The target is an ADF-H domain-containing protein from Euphyllophyta.

Target sequence: MANSASGMAVEDECKLKFLELKAKRNYRFIVFRIEGQQVVVDKLGCPDESYEDFTSSLPSDECRYAVFDFDFITTENCQKSKIFFIAWSPDTSIVRMKMVYASSKRQIQKGIGWNPSRTPSNRPQRNEL

Starting antibody Fv, numbered sequentially along each chain: VH: QVQLQESGPGLVAPSQSLSITCTVSGFSLTSYDINWVRQPPGKGLEWLGMILFTGETLYNSALKSRLSISKDNSKSQVFLKMNSLHTDDTARYYCARDRRGPMDYWGQGTTVTVSS VL: DIVLTQSPASLSASVGETVTITCRASGNIYSYLAWYQQKQGKSPQLLVYYASNLKDGVPSRFSGSGSGTQYSLKINSLQPDDFGSYYCQHYQSLDTFGGGTKLEIK

A model of the two together, with the target as the first chain:
């Protein structure tokens, strides 16, 4: 995967941890941040952490990216999970950083090998910027 | 160790274009943003615009149509171009570094006089 | 665009006095405010960032305060080297400077 026109790189650990999450389910979530010209892992969530634990771990005035492994039960009563990509962009963050995170979103998605699964029609996603 | 130095034409005729180069050392343009600020004689500071570490640009709304900022990361150079000059554009022009915050290091500035 | 209004525009004071300069924003800037000093014929120099943090090497007689839309720079026990111009600047969105305050010897 090639980096985008913005020149933003993705540190190899980001992809490695995402592959671990997909294959081993050993993280509930992964938080990423931009450091200089690259995206790096910021935090790893334990499998027993909740969505509220995840949202509480996000800074109130800084942008982040994340992936979150959401567990649910299908209408056929089967345990399933779906991984969501989240762009965290609080109103109180500096506008130029919101711009950088918005323009670099595709690079992190490509860099970790994000392949969007079909989102269930009855479940809302985190607001995208 | 951190240094910024502006280099410009000194004297420019009205209606022409201004080109100023900011040469930096002691840090990478891929890690820091660069601002352009001017100061007319005897007057205050006016922010012109900036180029982010990513290469994205932001401009002062009032001047946006006349400004262009670009950079060459490998040469550690940032470029300011301003078109359609008039005498009100006479000022000392500064470049200044920041990292998602205030401007922590400034060049010494270069004076540009717009006169026929 | 957020407008910064600095006051006073000029101020006369004696060595040893304490002065306060204010900066008001037309909208909330969440403490993303800096103060700069510019001595005659020199480049501006950063004094304070994030409203109250002193840049390394700035004397402790300088202090910044404020939040929301109102901010202040206080200079205790003025020294001869403190005379010059002072500017506030926000970096919440597009960067904008206040109009400046000229601090002159009385």
């Amino acid at each position: 995967m090639a980096n985008s026109a913005s020149g933003m790189a993705v540190e190899d650990e980001c992809k490695l941890k995402f592959l671990e999450l997909k294959a081993k389910r050993n993280y509930r979530f992964i938080v990423f941040r931009i450091e200089g010209q690259q995206v790096v892992v910021d935090k790893l969530g334990c499998p027993d952490e909740s969505y509220e634990d995840f949202t509480s771990s996000l800074p109130s005035d800084e942008c982040r990216y994340a992936v979150f492994d959401f567990d649910f039960i299908t209408t056929e009563n089967c345990q399933k999970s779906k991984i969501f990509f989240i762009a965290w962009s609080p109103d109180t963050s500096i506008v130029r950083m919101k711009m950088v995170y918005a323009s670099s979103k595709r690079q992190i998605q490509k860099g970790i090998g994000w392949n969007p699964s079909r989102t269930p029609s009855n479940r809302p996603q985190r607001n995208e910027l | 160790q951190v240094q910024l130095q502006e280099s410009g034409p000194g004297l420019v005729a009205p209606s022409q274009s201004l080109s100023i180069t900011c040469t930096v050392s002691g840090f990478s343009l891929t890690s820091y943003d660069i601002n352009w600020v001017r100061q007319p004689p005897g007057k205050g500071l006016e922010w012109l615009g900036m180029i982010l570490f990513t290469g994205e640009t932001l401009y002062n709304s009032a001047l946006k149509s006349r400004l262009s900022i670009s950079k060459d990361n490998s040469k550690s150079q940032v470029f300011l171009k301003m078109n359609s000059l008039h005498t009100d554009d006479t000022a000392r022009y500064y470049c200044a570094r920041d990292r998602r915050g205030p401007m922590d290091y400034w060049g010494q500035g270069t004076t540009v006089t717009v006169s026929s | 665009d957020i407008v910064l209004t600095q006051s006073p525009a000029s101020l006369s004071a004696s060595v040893g006095e304490t002065v306060t300069i204010t900066c008001r924003a037309s909208g909330n800037i969440y403490s993303y405010l800096a103060w700069y000093q510019q001595k005659q014929g020199k480049s501006p120099q950063l004094l304070v960032y994030y409203a109250s943090n002193l840049k390394d090497g700035v004397p402790s007689r300088f202090s910044g305060s404020g939040s929301g839309t109102q901010y202040s720079l206080k200079i205790n026990s003025l020294q001869p080297d403190d005379f010059g111009s002072y500017y506030c600047q926000h970096y919440q969105s597009l960067d904008t400077f206040g109009g400046g305050t000229k601090l002159e010897i009385k």

All the structures and binding outcomes here come from computation, and none has been measured.

## Candidate 1

Q: Heavy L52 rests against target R96, heavy R100 grazes target G36, I94 and R96, and heavy G101 makes a backbone hydrogen bond to R96. What happens with heavy L52W, R100W and G101Y together?

A: The candidate is predicted to bind far worse than the starting design, which remains the baseline. No reliable pose emerges. Three large rings may overcrowd the space around target R96, though no single swap can be blamed.

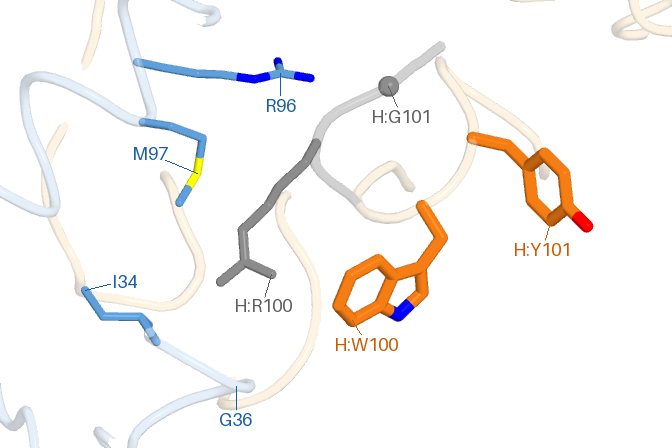
Heavy R100W and G101Y, overlaid on the earlier pose near target I34, G36, R96 and M97, with old side chains gray, new ones orange and target residues blue. Here and below, any dashes link polar atoms that lie close in one sampled model; the text counts only contacts that most of the models share.

## Candidate 2

Q: Heavy T30 touches target Q37, heavy L58 lies against target M99, and heavy R99 forms a salt bridge with target E35. How do heavy T30L, L58F and R99K fare?

A: They rank about level with the baseline and are not kept. Each new residue keeps its old partner. Lysine preserves the positive charge and phenylalanine the nonpolar contact, which may be why little changes.

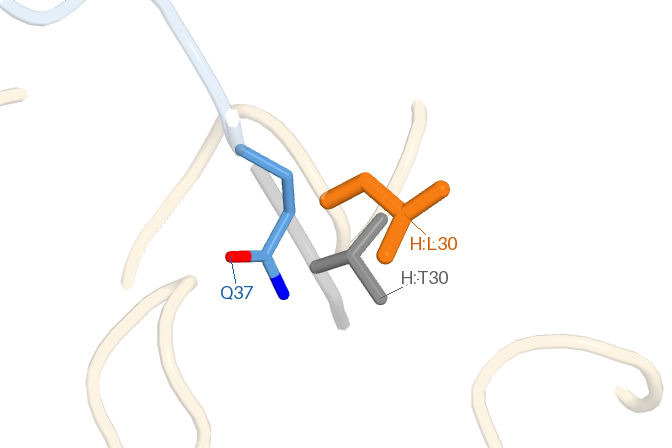
Heavy T30L beside target Q37.

## Candidate 3

Q: Heavy D98, in CDR-H3, forms a salt bridge with target R96. What does heavy D98Q do?

A: It ranks worse, so the baseline stands. Glutamine touches R96 but cannot pair with its charge. Heavy R100 gains a backbone hydrogen bond to R96, while heavy F53 loses target G36. The missing salt bridge is the likely cost.

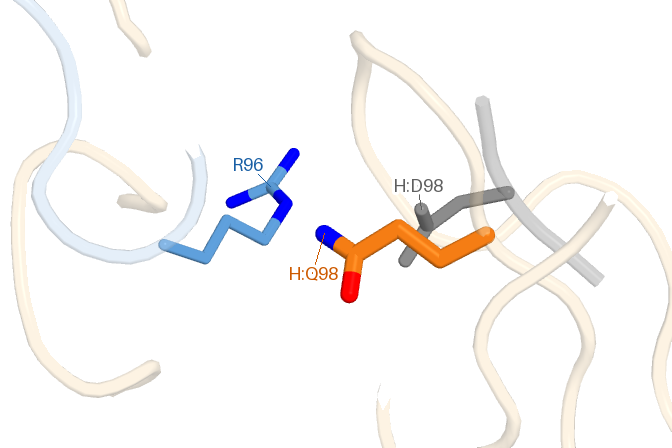
Heavy D98Q beside target R96.

## Candidate 4

Q: Heavy D33, in CDR-H1, only brushes target R96. What comes of heavy D33F?

A: This candidate is predicted to bind far better and becomes the baseline. The ring packs against R96, M97 and V100 on the target's helix. Heavy L52 also reaches target M99, and light Y91 and S93 gain backbone hydrogen bonds to R96. Phenylalanine probably covers a largely nonpolar patch that the short, charged aspartate left unused.

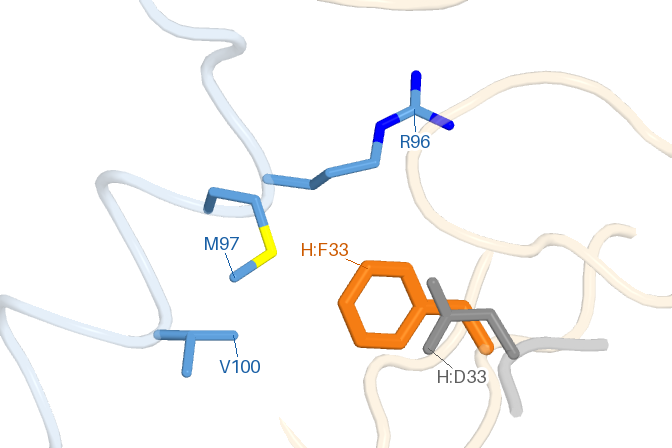
Heavy D33F with target R96, M97 and V100.

## Candidate 5

Q: Heavy T30 touches target Q37, while heavy I34 has no lasting target contact. Light Y32 hydrogen-bonds to the backbone of target T92 and leans on I94, and light Q92 shares a backbone hydrogen bond with target V95. What about heavy T30A and I34V with light Y32H and Q92Y?

A: The set ranks better, and all four swaps carry forward. Light Y92 keeps the backbone bond, packs against target T92 and S93, and hydrogen-bonds to the backbone of target D91. Light H32 does what the tyrosine did. Heavy A30 hardly reaches Q37, heavy V34 stays out of contact, and light S93 loosens from target V95 and R96. Wider coverage of the target loop may explain the gain, but no swap is isolated here.

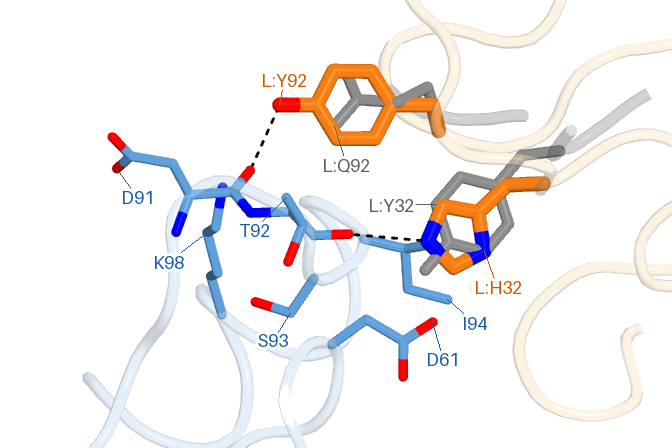
Light Q92Y and Y32H with target D61, D91, T92, S93, I94 and K98.

## Candidate 6

Q: Heavy A30 only skims target Q37. How does the reversal, heavy A30T, compare?

A: It ranks about the same, and alanine stays. Threonine restores the packing and adds a backbone hydrogen bond with Q37. These contacts seem to matter little, so heavy T30A probably did not drive the previous gain.

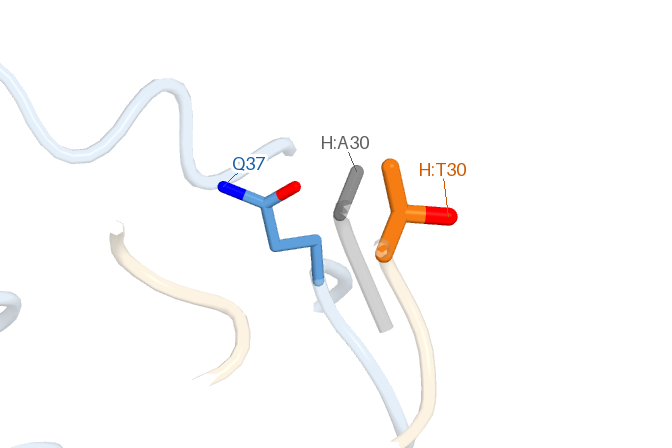
Heavy A30T beside target Q37.

## Candidate 7

Q: Heavy G101 hydrogen-bonds through its backbone to target R96. What is the effect of heavy G101D?

A: The candidate is predicted to bind worse and is dropped. Despite its opposite charge, aspartate scarcely meets R96, and the hydrogen bond disappears. Heavy L58, heavy R99 and light Y91 gain contacts with R96, but heavy D98 stops packing against it, heavy E56 loses target M99, and heavy R100 loses a bond to target I34. The loop may need glycine's small size or flexibility, which would also fit candidate 1.

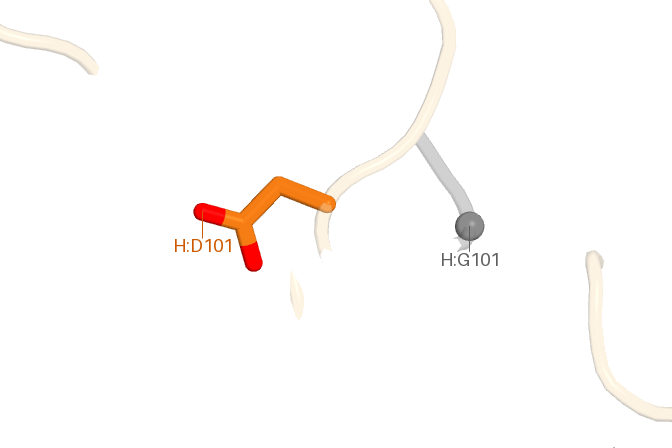
Heavy G101D, with the old binder overlaid on the new pose and no target residue near enough to draw.

## Candidate 8

Q: Light S93, in CDR-L3, makes only glancing contact with target V95 and R96. Where does light S93F land?

A: It lands roughly even with the baseline and is not adopted. The ring settles against V95, but that extra nonpolar contact apparently adds little.

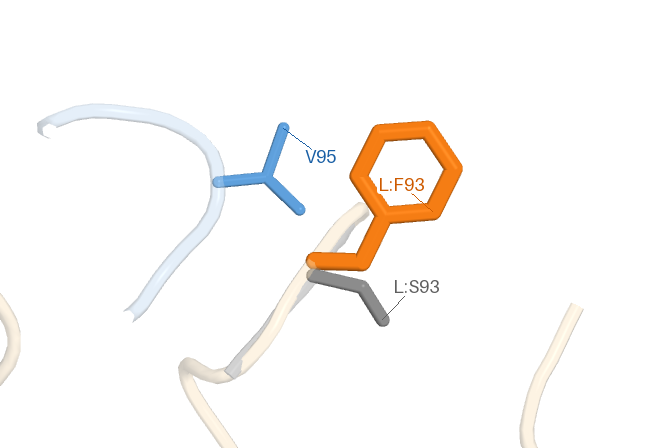
Light S93F beside target V95.

## Candidate 9

Q: In the present baseline, heavy D98 both packs against target R96 and forms a salt bridge with it. What does heavy D98Q do in this setting?

A: It ranks far worse, and aspartate stays. Glutamine again keeps only the packing. Heavy R100 and light Y91 pick up contacts with R96, while heavy R100 loses target M97 and light Y92 loses target S93. Two setbacks from the same lone swap suggest that this negative charge matters.

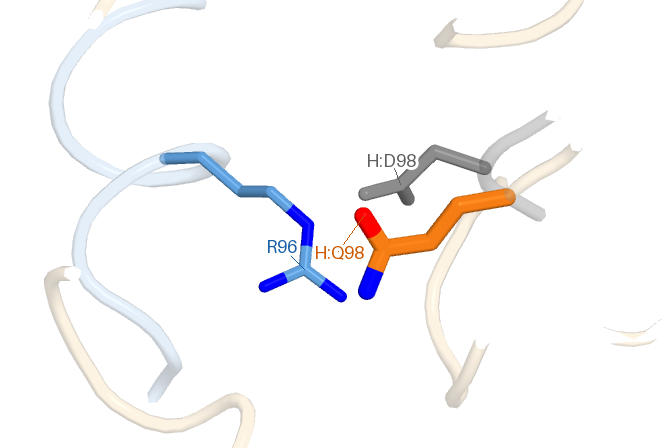
Heavy D98Q next to target R96.

## Candidate 10

Q: Heavy L58 lies against target M99, and light Y50 hydrogen-bonds to target D61. Light Y91 packs against target I94 and makes a backbone hydrogen bond to target R96, with which light D95 forms a salt bridge. How does heavy L58I fare with light Y50L, Y91H and D95N?

A: The combination is predicted to bind far worse and is set aside. Light L50 has no steady partner, light H91 keeps its backbone bond but loses I94, and light N95 offers R96 a hydrogen bond in place of the bridge. Heavy I58 touches both R96 and M99, and heavy R99 regains its bridge to target E35, but heavy F33, E56 and D98 each lose packing. The cost may be spread over several of these losses.

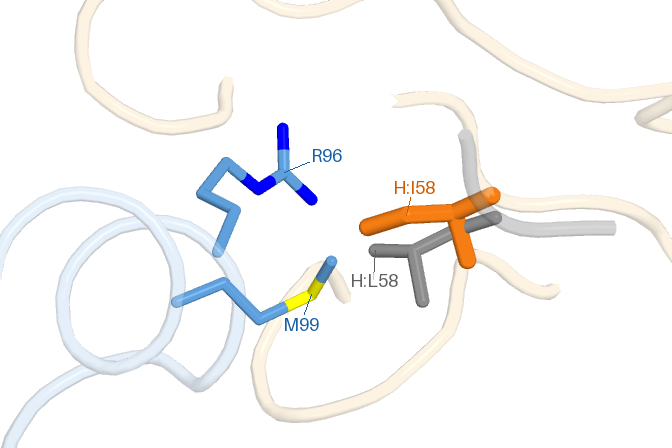
Heavy L58I with target R96 and M99.

## Candidate 11

Q: Heavy S31 grazes target G36 and Q37, and heavy N35 has no steady target contact. Heavy D98 pairs with target R96, and light Y91 contacts target I94 and R96. What follows from heavy S31V, N35Q and D98W with light Y91F?

A: The result ranks far worse, with no dependable pose, and the baseline holds. Tryptophan removes the charge that seems important in candidates 3 and 9 and adds bulk, although the other swaps may contribute.

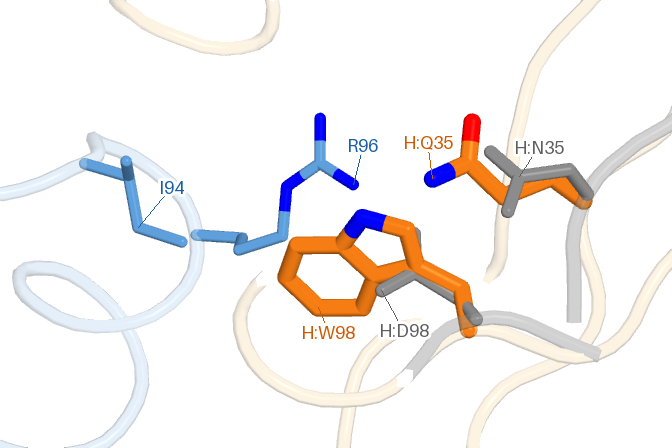
Heavy D98W and N35Q, overlaid on the earlier pose near target I94 and R96.

## Candidate 12

Q: Heavy L52 packs against target R96 and M99, and heavy L58 against M99. Heavy G101 and light Y91 make backbone hydrogen bonds to R96, and Y91 also touches target I94. What about heavy L52R, L58A and G101S with light Y91T?

A: This set is predicted to bind far worse and is discarded. Its placement is too uncertain to read contacts from. Plausibly, the new arginine repels target R96, the smaller side chains give up packing, and the loop misses its glycine, but these effects cannot be separated.

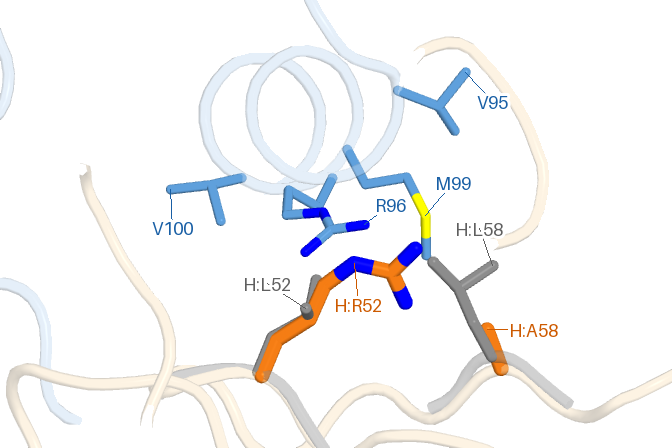
Heavy L52R and L58A, overlaid on the earlier pose near target V95, R96, M99 and V100.

## Candidate 13

Q: Heavy F53 touches target M8, G36 and V100. Light Y92 lies along target T92 and S93 and hydrogen-bonds to the backbones of D91 and V95, while light D95 forms a salt bridge with target R96. How does heavy F53I do with light Y92F and D95G?

A: The candidate ranks better and takes over as the baseline. Heavy I53 keeps only V100, light F92 loses just the D91 bond, and light G95 hardly touches R96. Heavy D98 stops packing against R96 but keeps its bridge. Light L94 gains a backbone hydrogen bond to R96, and heavy S31 settles against G36. The contacts do not readily explain the gain, though glycine may let CDR-L3 fit differently. The salt bridge from light D95 appears dispensable here.

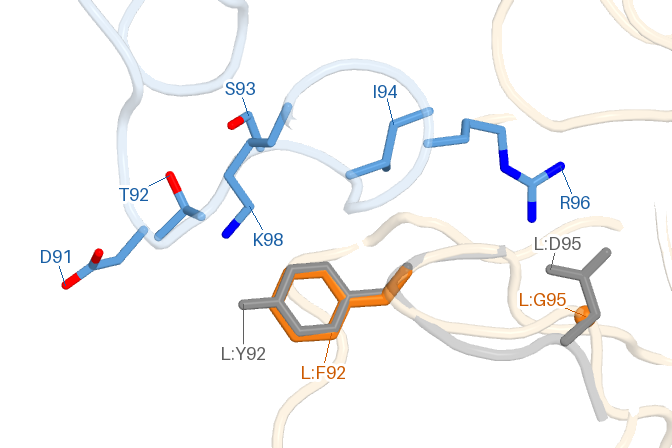
Light Y92F and D95G with target D91, T92, S93, I94, R96 and K98.

## Candidate 14

Q: Heavy E56 packs against target M99 and hydrogen-bonds to S103, heavy R100 brushes target I34, E35 and I94, and light Y50 hydrogen-bonds to target D61. What happens with heavy E56V and R100H plus light Y50Q?

A: Together they rank worse and are not kept. Heavy V56, heavy H100 and light Q50 merely graze target M99, I94 and D61, respectively, and heavy L52 loses M99. The lost hydrogen bonds and thinner cover over M99 are likely causes.

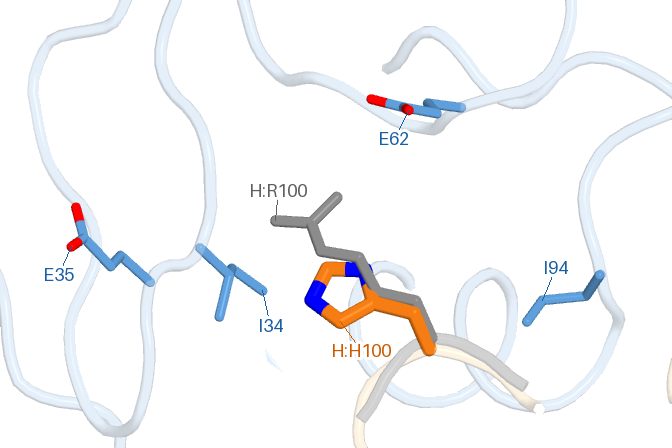
Heavy R100H with target I34, E35, E62 and I94.

## Candidate 15

Q: Heavy S31 touches target G36, heavy L52 packs against target R96, M99 and V100, and heavy I53 meets V100. Light H32 bonds to the backbone of target T92 and leans on I94. How do heavy S31N, L52R and I53V fare with light H32M?

A: They are predicted to bind far worse, with no trustworthy pose, so the baseline is unchanged. As in candidate 12, arginine at heavy 52 may be a poor match for nonpolar residues beside R96. Methionine also cannot make histidine's hydrogen bond, so the cause remains open.

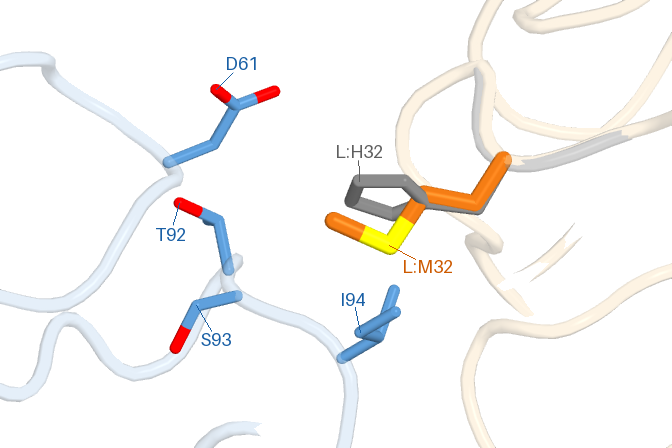
Light H32M, overlaid on the earlier pose near target D61, T92, S93 and I94.

## Candidate 16

Q: Light Y30, in CDR-L1, rests against target T92. What does light Y30N do?

A: The ranking hardly moves, and tyrosine stays. Asparagine still touches T92, suggesting that this contact does not need a ring.

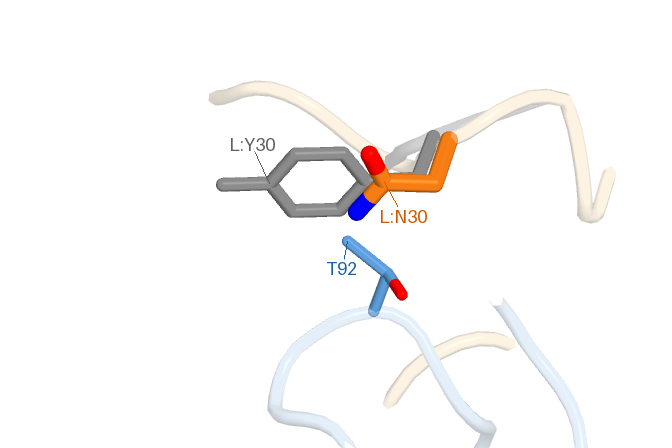
Light Y30N beside target T92.

## Candidate 17

Q: Heavy A30 touches target Q37, heavy L58 lies against target M99, and light H32 contacts target T92 and I94. What comes of heavy A30S and L58R with light H32K?

A: The candidate ranks far worse, yields no reliable pose and is dropped. Heavy 30 has tolerated other residues, so suspicion falls on the two new positive charges. Arginine could sit unfavorably near target R96, and lysine may not reproduce histidine's fit.

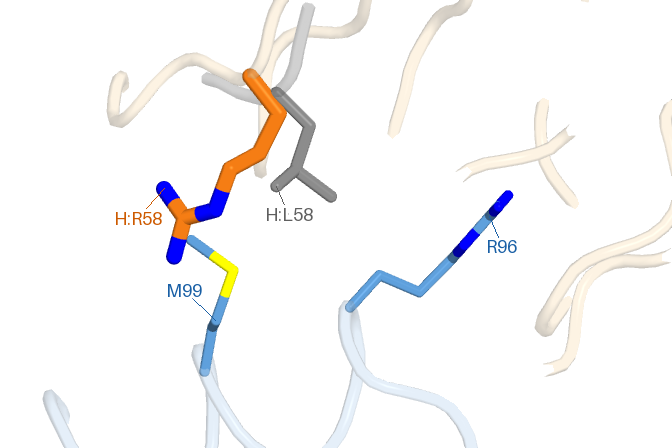
Heavy L58R, overlaid on the earlier pose near target R96 and M99.

## The overall best

Q: Which design comes out ahead?

A: Candidate 13 does. It is predicted to bind far better than the start, with a confidently modelled interface. It carries heavy T30A, D33F, I34V and F53I, and light Y32H, Q92F and D95G.

Its sequence: VH: QVQLQESGPGLVAPSQSLSITCTVSGFSLASYFVNWVRQPPGKGLEWLGMILITGETLYNSALKSRLSISKDNSKSQVFLKMNSLHTDDTARYYCARDRRGPMDYWGQGTTVTVSS VL: DIVLTQSPASLSASVGETVTITCRASGNIYSHLAWYQQKQGKSPQLLVYYASNLKDGVPSRFSGSGSGTQYSLKINSLQPDDFGSYYCQHYFSLGTFGGGTKLEIK

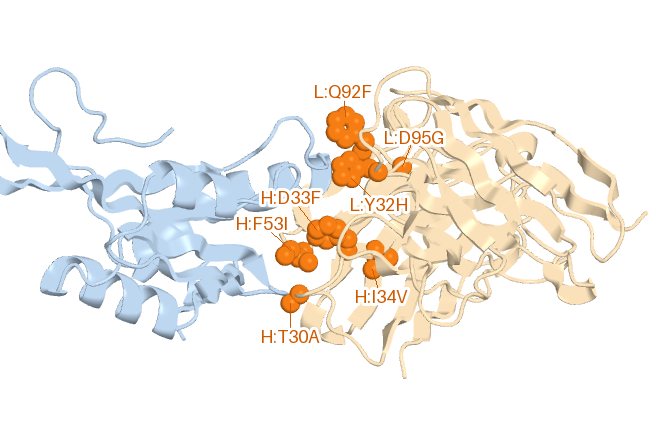
The whole final complex, with the target pale blue, the binder pale orange and side chains that differ from the start as orange spheres.

## What the target wants

Q: What do the predictions favor?

A: They favor a binder built around target R96, with an acidic side chain at heavy 98, glycine at heavy 101 and an aromatic ring at heavy 33 covering R96, M97 and V100. Single swaps support each of these choices.

The remaining evidence comes mostly from grouped swaps and is less certain. Nonpolar residues at heavy 50, 52, 53 and 58 suit the helix face of R96, M99 and V100. Rings at light 32, 91 and 92 suit the target's T92 to I94 loop. Heavy E56 and light Y50 supply hydrogen bonds to target S103 and D61, and a positive residue at heavy 99 pairs with target E35. Heavy 30, light 30 and light 93 tolerate the changes tried.

The predictions argue against neutralizing heavy 98 or giving heavy 101 a side chain and, more tentatively, against crowding R96 or placing positive charge near it. Not every acid near R96 is needed: the best design does without those at heavy 33 and light 95.